Substitutions in a nanobody modelled against a dynein light chain

The starting design was a 116-residue nanobody (VHH) that lay across a helical face and adjoining loops of a dynein light chain from Spirotrichea, possibly one domain of the full protein. All structures and binding outcomes described here were computed by structure prediction, not measured.

Target: MSSSDEEVKEIPLPKNRIRFSDMPKHFQDKAIRLIESASQKHKLDKDLATDIKLTLDKDPILADECGGWHVIVGKSFASAITYQTKAVLFFDLLEGTNKTFLIFKTQ

Starting binder: QVQLQESGGGLVQAGGSLRLSCVASGRISSNFIMVWFRQAPGKERKFVAAITKEYITYAESVKGRFTISRDNAKNTVHLQMNSLKPEDTAVYYCHSEDLSILEQYWGKGTQVTVSS

Numbering is sequential along each chain, without antibody-specific conventions, and all substitutions are in the binder. CDR1 and CDR2 covered target Pro24, His26 and Phe27, while binder Val35, Phe37 and His95 met target Pro60 and Ile61. In CDR3, Glu97 formed a salt bridge with target Lys30, and residues 100 to 102 lay along the target's N-terminal loop. Each step was compared with the working design, the best obtained up to that point.

In step 1, p.Tyr55Glu appeared beneficial to predicted binding and was carried forward. The CDR2 tyrosine had rested on target Pro24 and Phe27. In a shifted pose, glutamate packed against target Pro24, Lys25 and His26 and hydrogen-bonded to the backbone of the latter two. A carboxylate suits the exposed amides at the start of a helix, which may explain the gain.

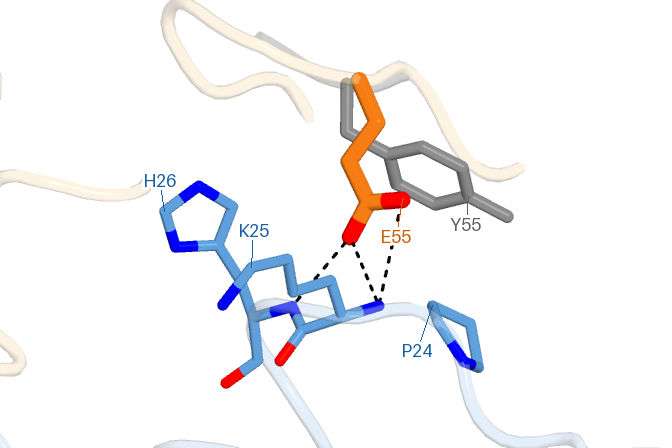
p.Tyr55Glu beside target Pro24, Lys25 and His26, with the old binder laid onto the new pose (old side chain gray, new orange, target blue). The close-ups each come from a single predicted structure, whose polar contacts are dashed; the text follows the consensus of the predictions, so the two can differ.

In step 2, p.Leu99Phe was expected to lower affinity and was discarded. The CDR3 leucine had touched target Lys30 and made a backbone hydrogen bond to Arg33. Phenylalanine reached target His26 but lost that bond, and binder Leu102 left target Lys30 and Arg33, suggesting that the ring disturbed the loop's seating.

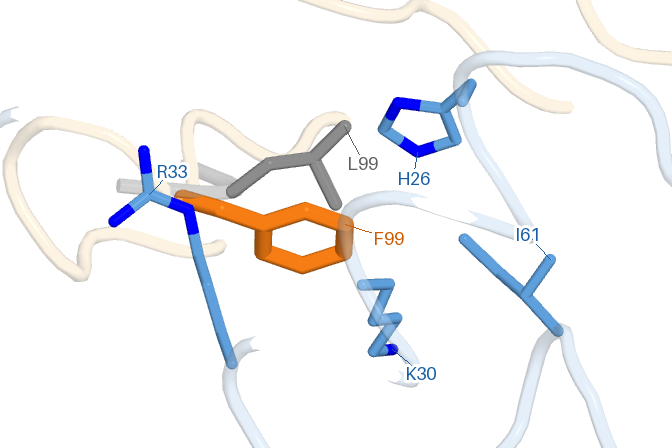
p.Leu99Phe with target His26, Lys30 and Arg33.

The prediction for p.Ile28Ala + p.Glu54Leu, step 3, was a loss. Neither position, in CDR1 and CDR2 respectively, touched the target steadily before or after. Binder His95 slipped off target Pro60, but the contacts offered no clear explanation.

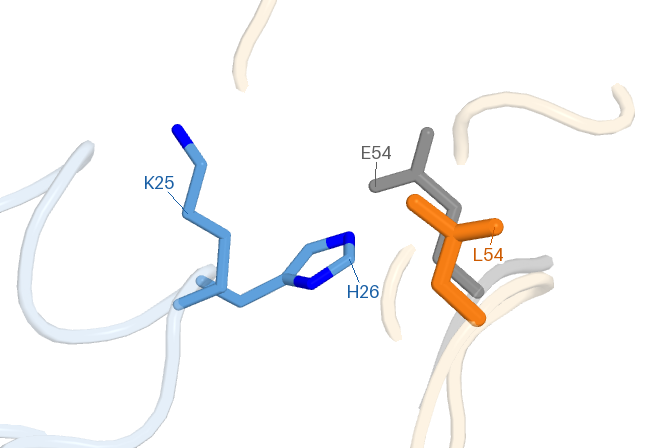
p.Glu54Leu near target Lys25 and His26.

With p.Arg27Lys + p.His95Trp + p.Glu97Tyr in step 4, predicted engagement was comparable, and the working design was retained. Position 27 stayed clear of the target, while tryptophan covered both target Pro60 and Ile61. Tyrosine replaced the salt bridge to target Lys30 with packing and removed a negative charge near Asp59. The pose shifted, and gains and losses may have cancelled.

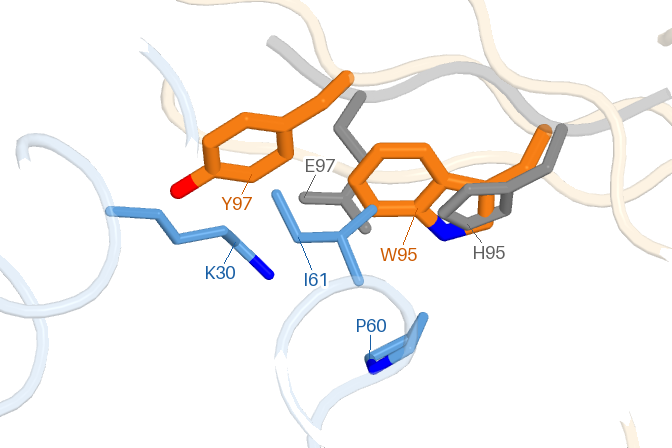
p.His95Trp + p.Glu97Tyr with target Lys30, Pro60 and Ile61.

Introduced in step 5, p.Thr52Ala + p.Glu55Ala produced a loss in modelled binding. Ala52 still touched target His26, but Ala55 only grazed Pro24. Removal of the glutamate's backbone hydrogen bonds was a plausible cause, although the substitutions were not separated.

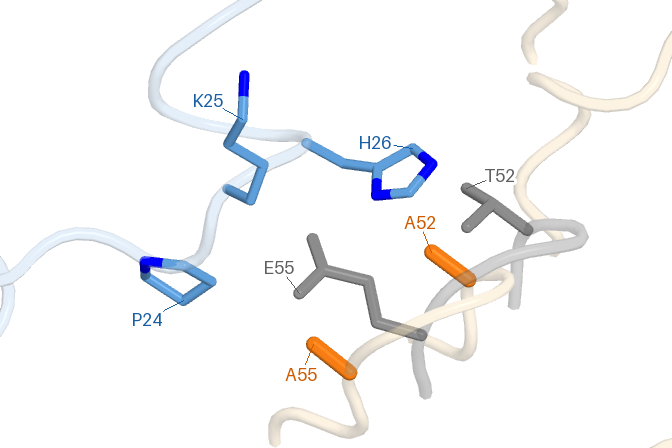
p.Thr52Ala + p.Glu55Ala with target Pro24, Lys25 and His26.

In step 6, p.Arg27Met + p.Thr52Val + p.Leu99Tyr seemed to hurt predicted binding. Methionine found target Glu6, and valine stayed on His26. Tyr99, however, made no lasting contact where leucine had held target Lys30 and Arg33, consistent with a poor fit for rings there.

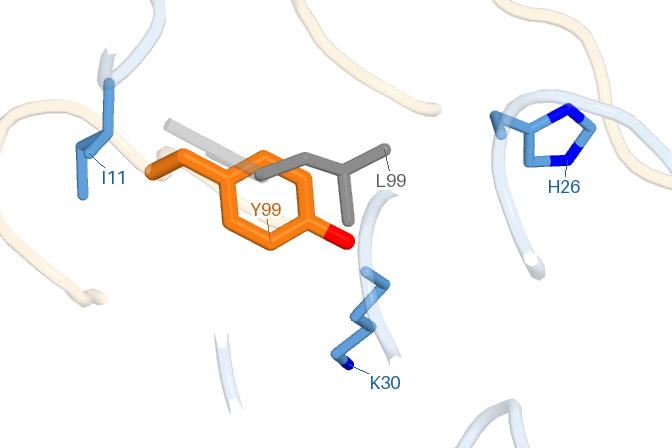
p.Leu99Tyr near target Ile11, His26 and Lys30.

In step 7, p.Ser29Thr appeared inconsequential for predicted binding and was not adopted. Both small hydroxyl side chains merely brushed target Val8, so the added methyl group in CDR1 probably had little to engage.

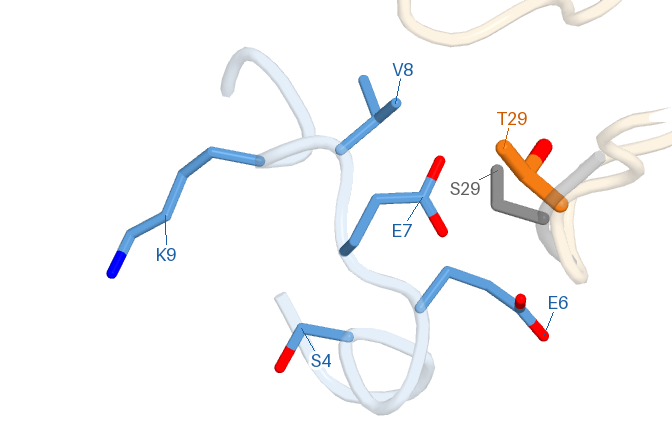
p.Ser29Thr beside the target's N-terminal residues, including Val8.

In step 8, p.Asn31Phe + p.Val35Phe + p.Thr52His was expected to leave affinity intact and was set aside. Phe31 added target Val8 to its Glu10 contact, and His52 hydrogen-bonded to target Glu10 while remaining on His26. Phe35 gave up valine's contact with target Ile61, and in the shifted pose binder Glu55 lost one backbone bond. The changes apparently offset one another.

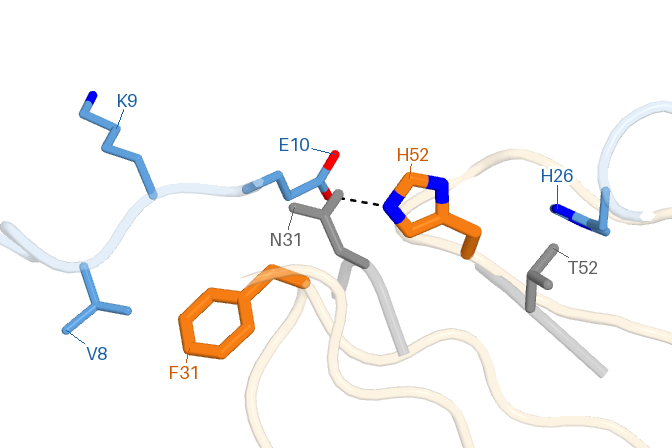
p.Asn31Phe + p.Thr52His with target Val8, Glu10 and His26.

For p.Ala50Asp + p.Leu99Ala + p.Leu102Tyr, step 9, the computed result was a loss. Alanine 50 in CDR2 had skimmed target Phe27, whereas aspartate hydrogen-bonded to His26. Ala99 scarcely reached target Arg33, and Tyr102 abandoned Lys30, Arg33 and Leu34. Losing both leucines' grip on the helix may have outweighed the new bond.

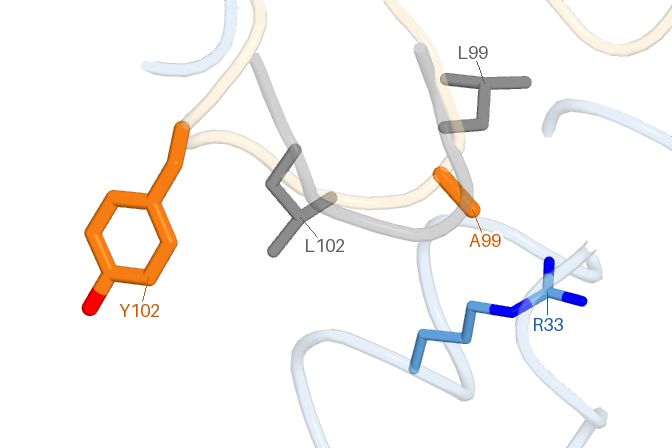
p.Leu99Ala + p.Leu102Tyr near target Arg33, with the old binder laid onto the new pose.

Modelled engagement with p.Ile33Leu, step 10, matched that of the working design, which was kept. The CDR1 leucine preserved packing on target Ile61 and added His26, suggesting that either aliphatic shape could occupy this space.

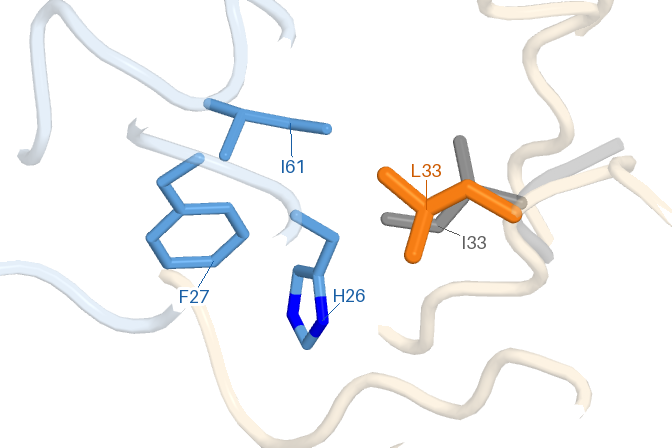
p.Ile33Leu with target His26, Phe27 and Ile61.

In step 11, p.Ser29Ala + p.Glu97Ile + p.Asp98Ser produced a large loss in predicted binding. The binder could no longer be placed reliably, so new contacts could not be read. Glu97 had paired with target Lys30, but that bridge had been lost without net cost in step 4. Asp98 had no stable target contact and might have supported the shape of CDR3. The cause remained unresolved.

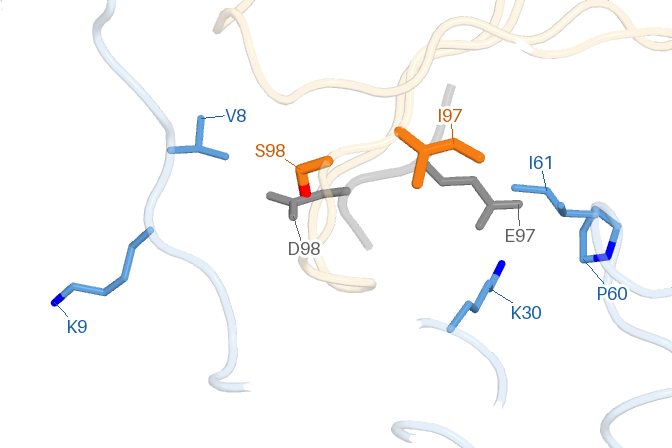
p.Glu97Ile + p.Asp98Ser, shown with target Lys30, Pro60 and Ile61.

In step 12, p.Thr52Tyr + p.Glu55Tyr seemed to weaken modelled binding. Tyr52 extended from target His26 to Asp29, but Tyr55 touched only Lys25. The missing backbone hydrogen bonds again pointed to the value of glutamate at 55.

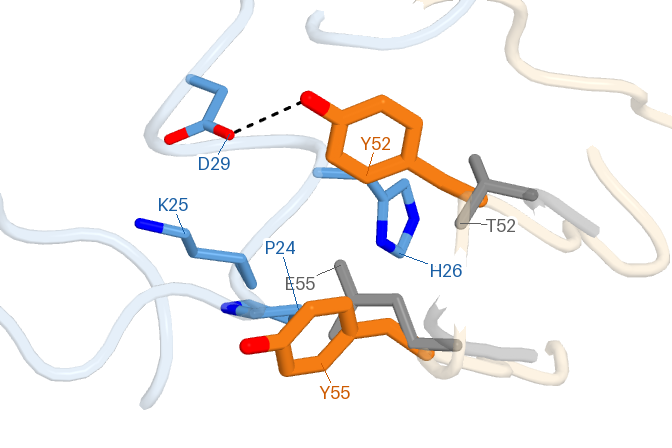
p.Thr52Tyr + p.Glu55Tyr with target Pro24, Lys25, His26 and Asp29.

In step 13, p.Ser29Arg appeared immaterial to predicted binding and was not retained. Arginine packed on target Val8, which serine had only brushed, but formed no salt bridge with the acidic residues nearby. This peripheral position seemed permissive.

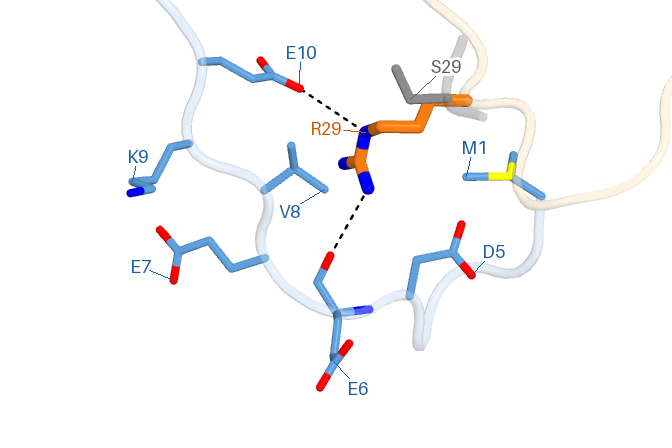
p.Ser29Arg beside target Val8 and the neighbouring acidic residues.

In step 14, p.Thr52Ser + p.Glu97Asp + p.Ser100Asp was expected to raise affinity greatly and became the working design. Ser52 added a hydrogen bond to target His26. The shorter Asp97 kept the salt bridge with target Lys30 and also packed against it, though still near the like charge of Asp59. Asp100 added packing on target Glu10 and a hydrogen bond to the Ile11 backbone. Short polar side chains may have fitted more closely, but no single substitution could be credited.

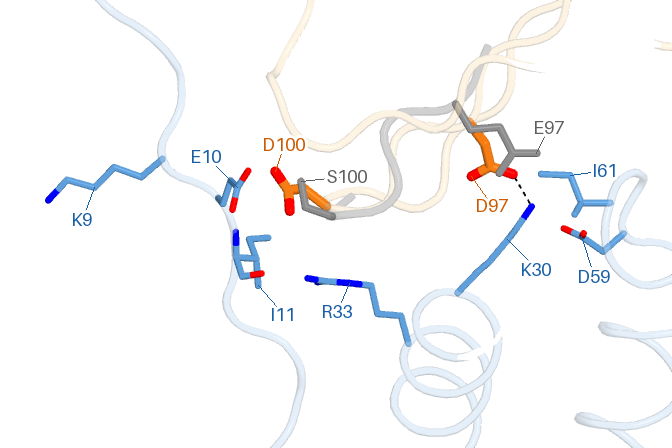
p.Glu97Asp + p.Ser100Asp with target Glu10, Ile11, Lys30 and Asp59.

The prediction for p.Phe32Thr + p.Gln104Gly, step 15, was a gain, and both were carried forward. Position 32 in CDR1 made no steady contact in either form, and glycine surrendered the CDR3 glutamine's contacts with target Asp59 and Pro60. Elsewhere, binder Asn31 gained a hydrogen bond to the target Ile11 backbone and binder Thr57 reached target Pro24. The benefit was presumably indirect, perhaps through resettling of the loops.

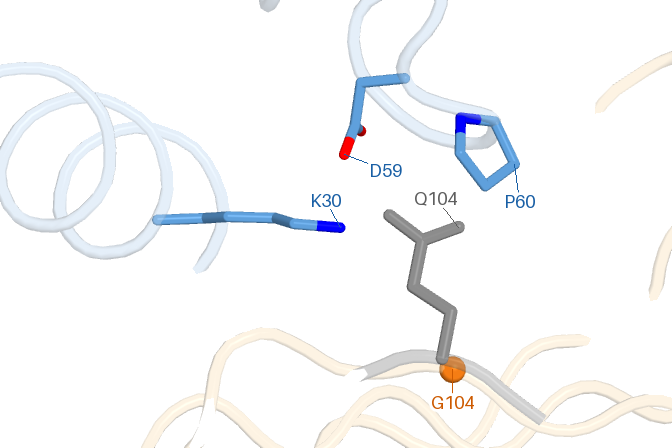
p.Gln104Gly near target Lys30, Asp59 and Pro60.

With p.Ala50Tyr in step 16, predicted engagement was sharply reduced. Alanine now sat against target Phe27, and tyrosine touched both Phe27 and His26. However, binder Asn31 and Ser52 lost hydrogen bonds, and Val35 left target Ile61. The ring probably demanded more room than this site offered.

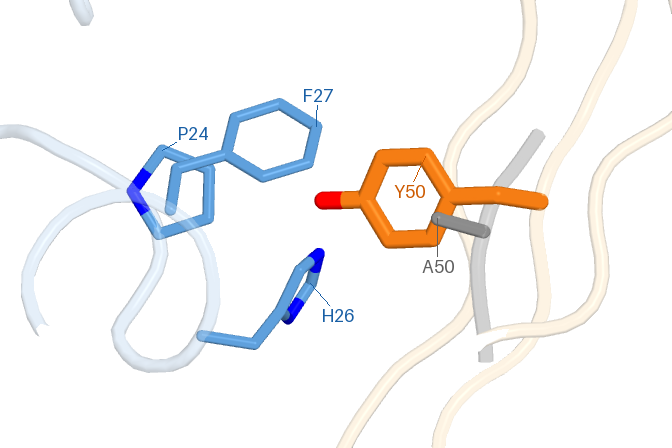
p.Ala50Tyr with target Pro24, His26 and Phe27.

In step 17, p.Thr57Ser + p.Leu99Phe produced a loss in computed binding. Ser57 in CDR2 kept its hydrogen bond to target His26 but lost threonine's packing on Pro24. Phe99 traded packing on target Arg33 for Asp29, while gaining a backbone bond to Arg33, and binder Asn31 lost its bond to target Ile11. The result agreed with step 2, although the serine may have contributed.

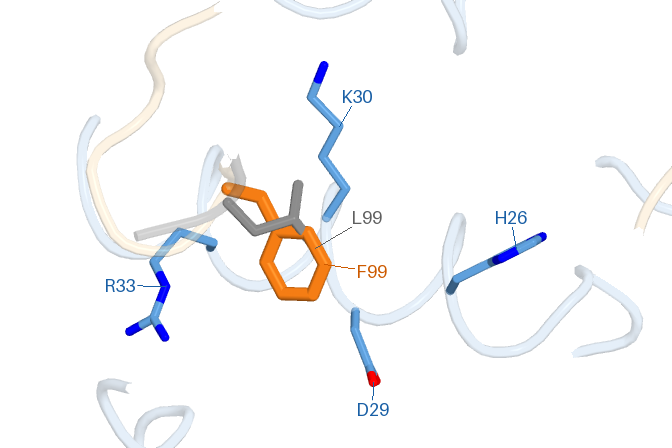
p.Leu99Phe with target Asp29, Lys30 and Arg33.

In step 18, p.Asn31Ser + p.Ala50Ser seemed to hurt predicted binding severely. Ser31 lost the bond to the target Ile11 backbone and hardly reached Glu10. Ser50 exchanged packing on target Phe27 for a hydrogen bond to His26. Insufficient reach at 31, polarity at 50, or both could have been responsible.

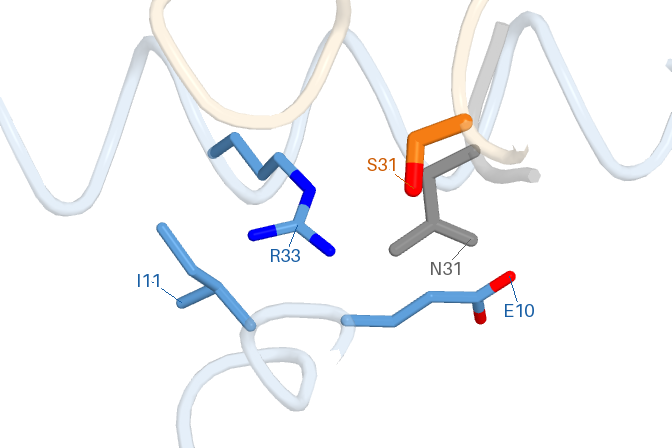
p.Asn31Ser with target Glu10, Ile11 and Arg33.

In step 19, p.Val35Leu appeared neutral for predicted binding and was not adopted. Leucine kept valine's contact with target Ile61 and added Phe27, suggesting that this hydrophobic site accepted a slightly larger side chain without rewarding it.

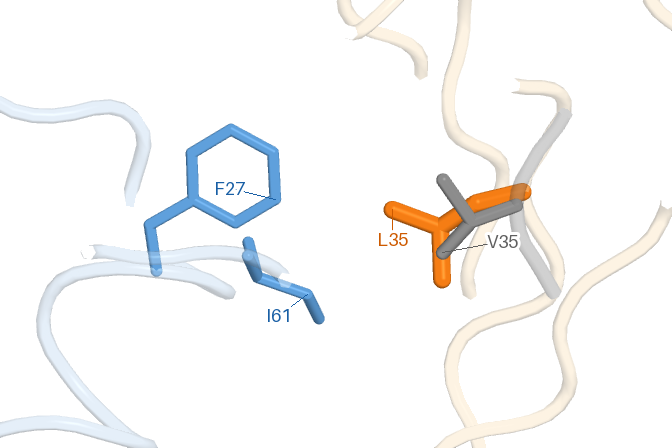
p.Val35Leu with target Phe27 and Ile61.

The best design overall was that of step 15, carrying p.Phe32Thr + p.Thr52Ser + p.Tyr55Glu + p.Glu97Asp + p.Ser100Asp + p.Gln104Gly. It was predicted to bind far better than the starting design, with a confidently modelled interface.

Final binder: QVQLQESGGGLVQAGGSLRLSCVASGRISSNTIMVWFRQAPGKERKFVAAISKEEITYAESVKGRFTISRDNAKNTVHLQMNSLKPEDTAVYYCHSDDLDILEGYWGKGTQVTVSS

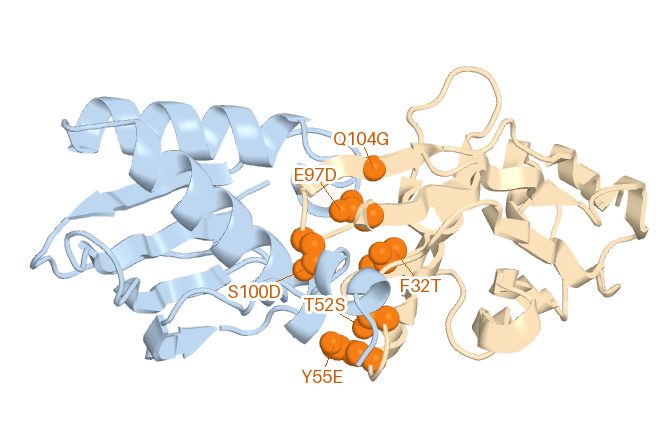
The final complex, with the target pale blue, the binder pale orange and side chains differing from the start as orange spheres.

Overall, the predictions favored polar side chains able to reach the target's exposed backbone: binder Glu55 at target Lys25 and His26, and binder Asn31 and Asp100 at target Ile11. Binder Ser52 and Thr57 supplied hydrogen bonds to target His26, and Asp97 paired with target Lys30. Of these residues, only Glu55 was shown to help on its own. Nonpolar contacts completed the interface, with binder Ala50 against target Phe27, valine or leucine at 35 and Phe37 against target Ile61, and Leu99 and Leu102 along the helix bearing target Lys30, Arg33 and Leu34.

The predictions argued against bulk at binder position 50, aromatic rings at 99 and replacement of Glu55. Polar residues at 50 and serine at 31 also fared poorly, though only in combinations. Extra packing at 29, 33 or 35 brought no predicted benefit.